# Designing a minibinder against a Salvia profilin-like protein

A phenylalanine on a β-strand, with its broad aromatic ring, is the most distinctive residue of this site on the target, a profilin-like protein from Salvia.

Target sequence: MWLQSFLEEQLRSEIGDGLFLNSIAIVGQDGSVLAQTINFPNLKPNEVTSMMNEFDNPGSLAPTGLHIGGSSYFVIRGEAGAVIRGTGKNIGHNVTIKKTTLGLIIGIYEAVINSPAPGNMVVEEMGDYLIQQGL

Starting 67-residue minibinder: DEEEEEEEEREQYQEAYEFLARLAEELEEQLENGSDGEKEELEEMYEELEDALEYYQDFIEKLEEEQ

Predicted starting complex, target first:
Amino acid sequence: MWLQSFLEEQLRSEIGDGLFLNSIAIVGQDGSVLAQTINFPNLKPNEVTSMMNEFDNPGSLAPTGLHIGGSSYFVIRGEAGAVIRGTGKNIGHNVTIKKTTLGLIIGIYEAVINSPAPGNMVVEEMGDYLIQQGL
Amino acid sequence: DEEEEEEEEREQYQEAYEFLARLAEELEEQLENGSDGEKEELEEMYEELEDALEYYQDFIEKLEEEQ
Repeated sequence: MWLQSFLEEQLRSEIGDGLFLNSIAIVGQDGSVLAQTINFPNLKPNEVTSMMNEFDNPGSLAPTGLHIGGSSYFVIRGEAGAVIRGTGKNIGHNVTIKKTTLGLIIGIYEAVINSPAPGNMVVEEMGDYLIQQGL
Repeated sequence: DEEEEEEEEREQYQEAYEFLARLAEELEEQLENGSDGEKEELEEMYEELEDALEYYQDFIEKLEEEQ
């Protein structure tokens, strides 16, 4: 219940240089969506399974790319076992996926070459907060 | 079919490499012209892109050795 309000507050918060996260979802390891912003893409179960497999087996997404709601991202690698980062082929967005205790958090934000780090940092910080809450 | 899967993997790795190489070139140009206030963040991103390029290069080289 409070997760939904948390996500909506984060969407309204500036991430830096007048930029905002585009969409956010918190997902359980079984692929269930615990909370998401209304504009977050419709996740497919196999997409979440692939994310979890990448955390367990770093490098597994490289042959296929990262897919979220059918949109393709080239994997940039973040932190093995903890963070996946991707840059979108056709949508002008970047994505950061942070593993949490109960699942993962996905944040999508504008692909701005001169400010790539603020979105990644915000998503990782949100994930750390969720971990602190036991999520 | 193993040959089709291998060709698809090669194409994916090459596309990723080329795309990330272009991003790295653009970021390198910004590092030469960027402000001090954002330079540390841009340098971290550049290092991540360089690591990603090596990552995809290793996959490409592995496939070429298997031929």

All structures and outcomes here are computed rather than measured, so real binding may differ. Each variant makes replacements in the binder and is compared with the template, the best design so far.

## 1. Positions 12 and 27

Q: What does Q12->I + L27->V do in helix 1?

A: It is predicted to weaken binding. Neither it nor the starting design is placed reliably on the target, so contacts cannot say why.

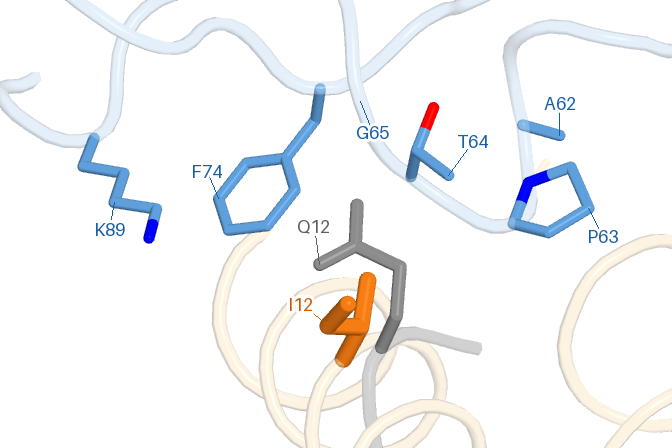
Q12->I, with the old side chain gray, the new one orange and target residues, including P63, T64 and F74, blue. These views use one predicted model apiece and draw its polar contacts as dashes; a bond that most other predictions lack is treated as absent in the text.

## 2. Positions 15, 27 and 45

Q: How does E15->V + L27->F + M45->V, spanning both helices, fare?

A: The variant is predicted to bind more weakly, and its placement stays uncertain. Valine's poor fit to helices may contribute.

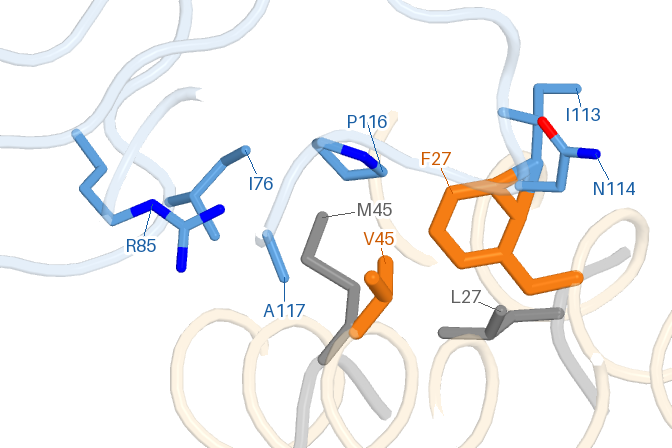
M45->V and L27->F, with target I76, I113, N114 and P116.

## 3. Positions 38 and 56

Q: What about E38->R + Y56->T, in the connecting loop and helix 2?

A: The pair is predicted to be deleterious, again with no dependable interface to interpret.

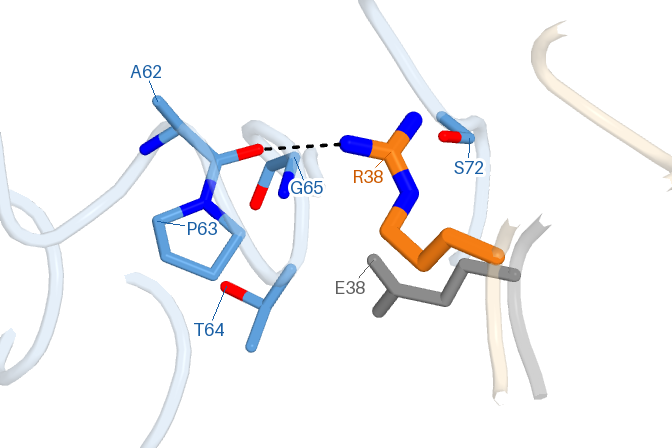
E38->R with target A62, P63 and T64, the old binder overlaid on the new pose.

## 4. Positions 9, 19 and 26

Q: What follows from E9->R + F19->M + E26->P in helix 1?

A: Weaker binding is predicted. The binding mode remains unresolved, though proline could plausibly disrupt the helix.

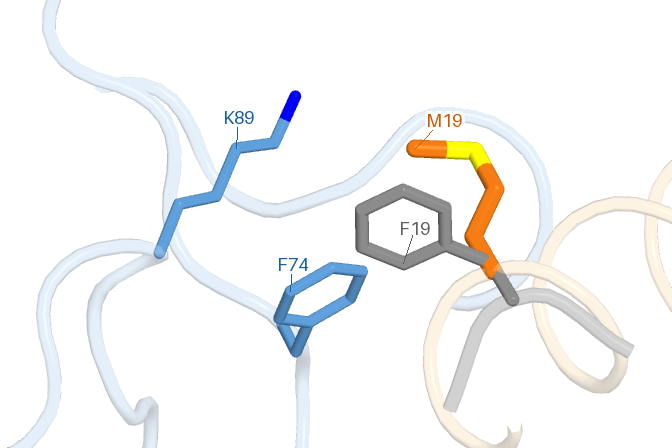
F19->M with target F74 and K89, the old binder overlaid on the new pose.

## 5. Position 49

Q: What does L49->Y do in helix 2?

A: It is predicted to strengthen binding and is carried forward. The binder now takes a well-defined position, with Y49 against target I113. The larger aromatic ring may give it a foothold on this hydrophobic loop residue.

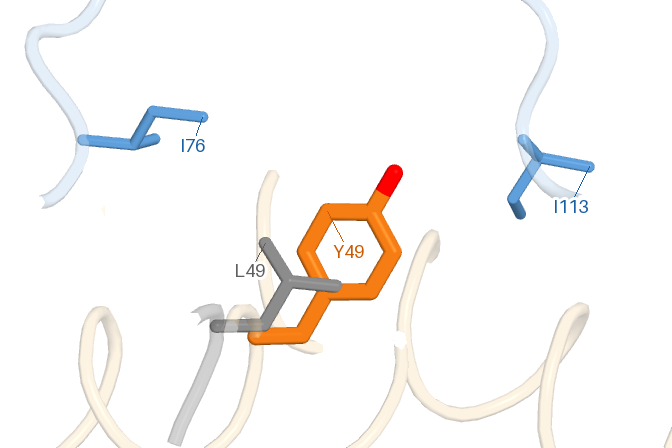
L49->Y with target I76 and I113.

## 6. Positions 41 and 45

Q: How does helix 2 respond to E41->H + M45->D?

A: The variant is predicted to bind more tightly and becomes the template. E41 had no consistent partner, whereas H41 rests on target P118. M45 lay against target P116; D45 covers target S115 to A117, hydrogen bonding to S115 and the A117 backbone. Aspartate suits the free backbone NH groups where a target helix begins, although either replacement could account for the gain.

Elsewhere, binder F19 gains target K89, while binder L23 and E26 take over from Q30 and L42 at target N114. Binder Y49 leaves target I113.

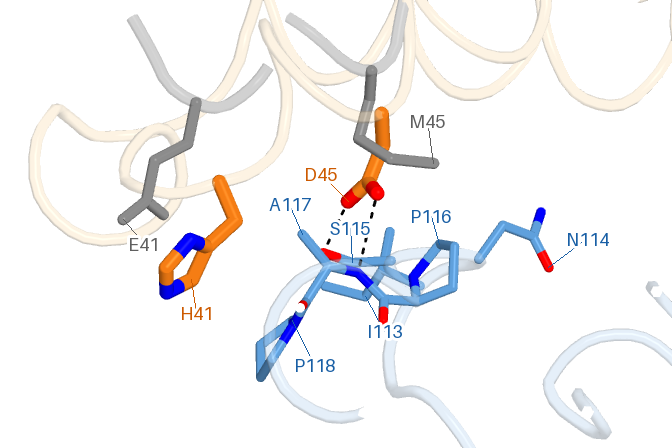
M45->D and E41->H, with target S115, P116, A117 and P118.

## 7. Positions 12 and 23

Q: What comes of Q12->E + L23->F in helix 1?

A: This is predicted to weaken binding. E12 keeps target P63 and T64 and adds a salt bridge to K89, while F23 stays on target N114. However, binder F19, Q30 and D45 lose packing against target K89, I113 and A117, respectively, which may outweigh the new charge pair.

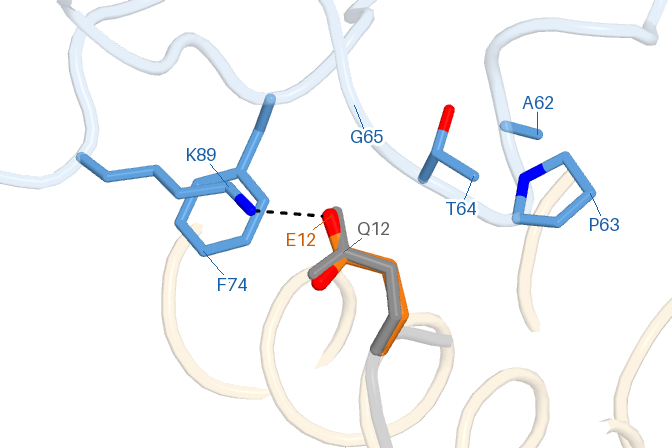
Q12->E with target P63, T64 and K89.

## 8. Position 9

Q: What is the effect of E9->Y, early in helix 1?

A: It is predicted to be neutral, and the template stands. Both side chains lean on target P63, and the ring finds no additional partner.

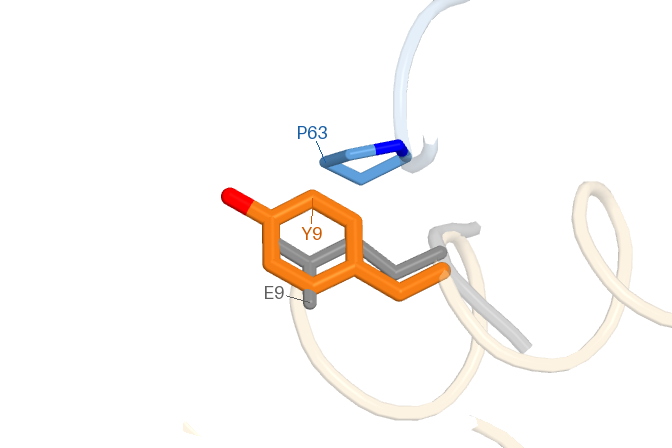
E9->Y with target P63.

## 9. Position 19

Q: How does F19->V in helix 1 fare?

A: Predicted binding is about the same, so F19 stays. Valine keeps target F74 but gives up T87 and K89, and binder F59 leaves target G59. New packing by binder Q12, E15 and E48, on target F74, K89 and R85 respectively, may compensate.

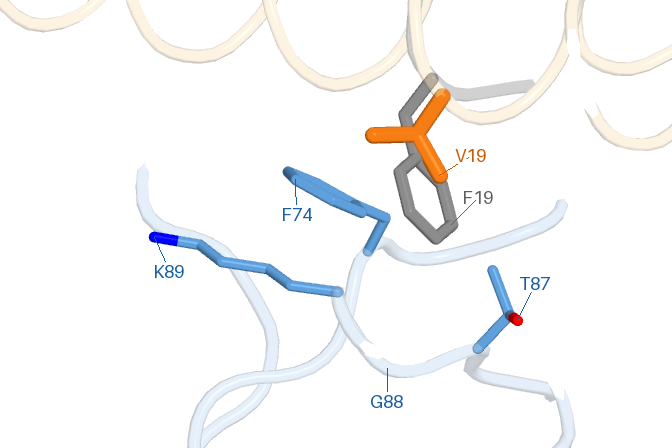
F19->V with target F74, T87 and K89.

## 10. Positions 9, 48 and 55

Q: What does E9->A + E48->D + Y55->R do across the two helices?

A: The set is predicted to be beneficial and is kept. A9 still touches target P63. The shorter D48 loses target I76 but forms salt bridges with both R77 and R85, where E48 reached only R85. Y55 lay against target A62 and R77; R55 instead hydrogen bonds to the target I76 backbone. Binder F59 leaves target G59. Better polar pairing may explain the gain, but no replacement is tested alone.

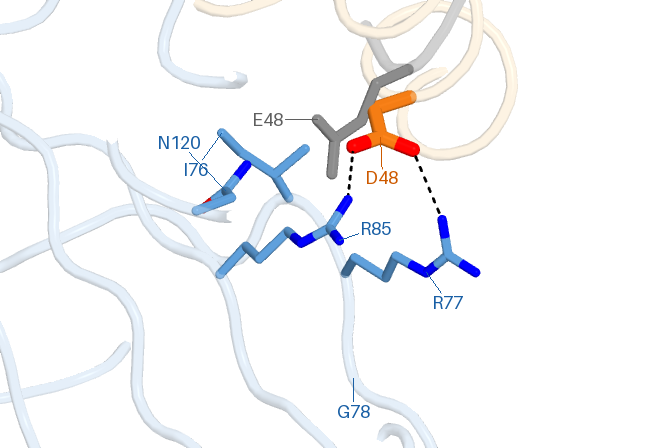
E48->D with target I76, R77 and R85.

## 11. Positions 12 and 13

Q: What happens with Q12->L + Y13->F in helix 1?

A: Binding is predicted to weaken. L12 keeps target T64 but loses P63, while F13 retains tyrosine's contacts with target A62 and P63. Binder E44 replaces H41 against target A117. Both replacements remove polar groups, which this edge of the interface may prefer.

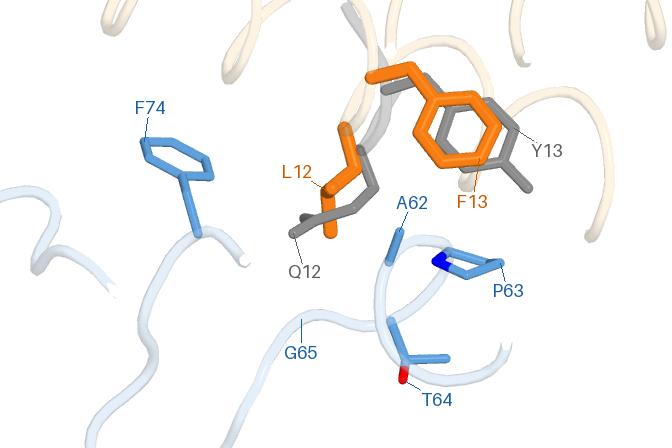
Q12->L and Y13->F, with target A62, P63 and T64.

## 12. Positions 15, 16 and 19

Q: How does helix 1 respond to E15->Y + A16->L + F19->V?

A: The variant is predicted to bind far more weakly and can no longer be placed reliably. In the template all three positions touch target F74, and E15 forms a salt bridge with target K89. Since F19->V alone was neutral on an earlier template, losing that charge or crowding the space around binder A16 seems likelier to matter, though the effects may combine.

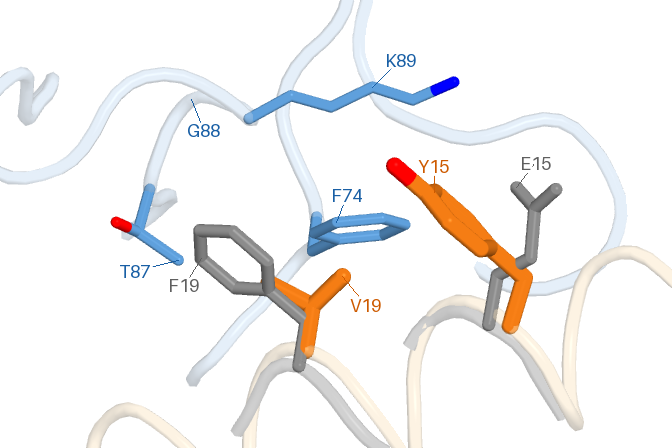
F19->V and E15->Y with target F74 and K89, the variant overlaid on the earlier design's pose.

## 13. Positions 52, 55 and 59

Q: What about A52->I + R55->W + F59->M in helix 2?

A: The combination is predicted to be deleterious. I52 stays on target I76. W55 trades the hydrogen bond to that residue's backbone for packing against target G59 and A62. M59 loses phenylalanine's contact with target A62, and binder H41 leaves target A117. Any of these losses could contribute.

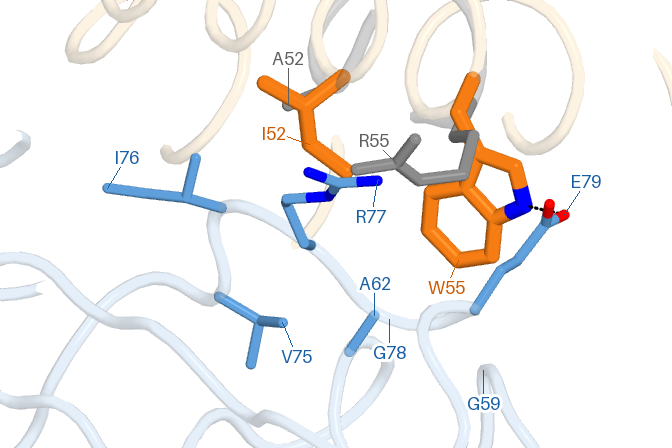
R55->W and A52->I, with target G59, A62 and I76.

## 14. Positions 26 and 27

Q: What does E26->D + L27->Y do, late in helix 1?

A: It is predicted to weaken binding. L27 only grazed the target, whereas Y27 hydrogen bonds to the backbone of target N114 and S115 and lies against N114 and P116. Yet the shorter D26 loses its hydrogen bond to target N114, and binder Y49 loses one to that residue's backbone. The new bonds apparently do not repay these losses.

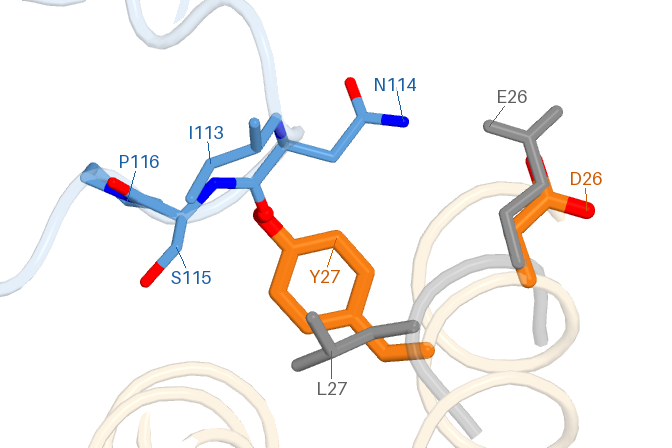
L27->Y and E26->D, with target N114, S115 and P116.

## 15. Positions 32, 37 and 44

Q: What comes of E32->K + G37->I + E44->L, in and around the loop?

A: Tighter binding is predicted, making this the template. I37 reaches target V112, where glycine had no lasting contact, and L44 settles on target A117, which E44 only brushed. Position 32 still has no steady partner, and binder D48 gains target I76. Added hydrophobic contact is a plausible cause, though the reduced negative charge could also matter.

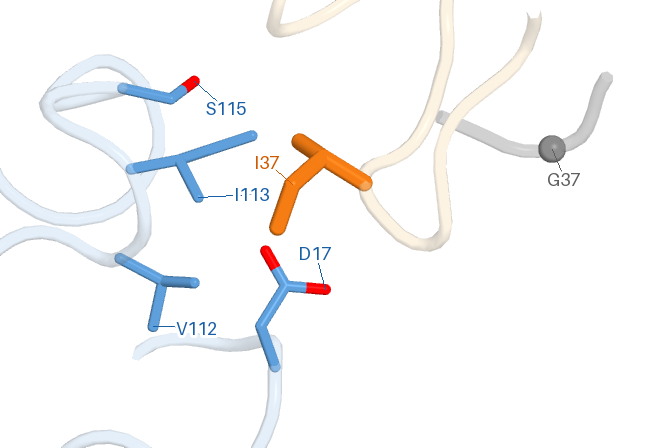
G37->I with target V112 and I113, the old binder overlaid on the new pose.

## 16. Position 59

Q: What is the effect of F59->Y in helix 2?

A: Predicted binding is essentially unchanged, and F59 is retained. Either ring rests on target A62, and the hydroxyl gains no target partner.

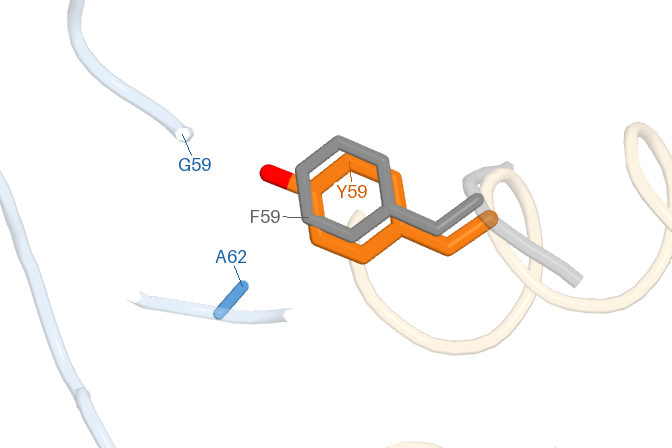
F59->Y with target G59 and A62.

## 17. Position 37

Q: How does I37->L fare in the loop?

A: It is predicted to be neutral, so I37 remains. Leucine touches target D17 and I113 as well as V112, but the wider contact brings no evident advantage.

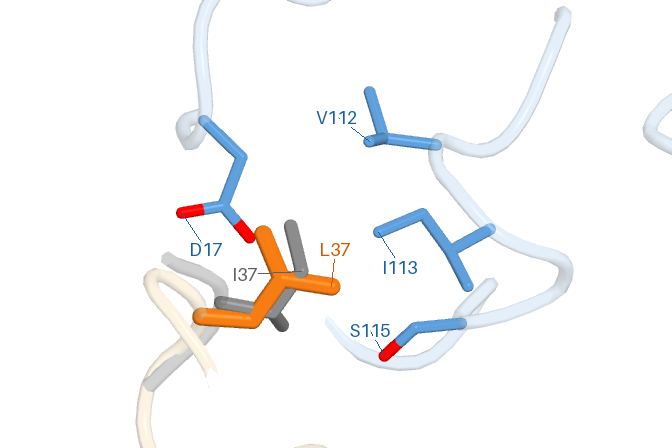
I37->L with target D17, V112 and I113.

## What the target wants

The best design is variant 15, predicted to bind far more tightly than the start. It carries E9->A + E32->K + G37->I + E41->H + E44->L + M45->D + E48->D + L49->Y + Y55->R.

Final sequence: DEEEEEEEAREQYQEAYEFLARLAEELEEQLKNGSDIEKEHLELDYEDYEDALERYQDFIEKLEEEQ

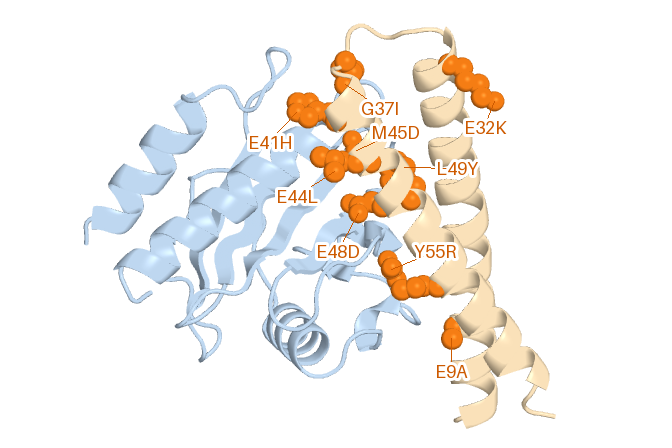
The final complex, with the target pale blue, the binder pale orange and side chains that differ from the start as orange spheres.

On binder helix 2, the predictions favor tyrosine at 49, the only gain traced to a single replacement; it ends up against target I76, hydrogen bonded to the target N114 backbone. As parts of combined replacements, they favor aspartate at 45 for target S115 and A117, histidine at 41 for target P118, aspartate at 48 for target R85, and arginine at 55 for the target I76 backbone. Aliphatic side chains at 37 and 44 cover target V112 and A117. Binder Y56 holds target V75, and either phenylalanine or tyrosine at 59 suits target A62.

On helix 1, the favored design surrounds target F74 with a small A16, a hydrophobic residue at 19 and an acidic E15 that pairs with target K89. Position 9 is tolerant. The predictions argue against combinations that crowd this patch while removing its acid, strip polar groups from binder positions 12 and 13, or gain new contacts at the cost of existing hydrogen bonds to target I76 and N114.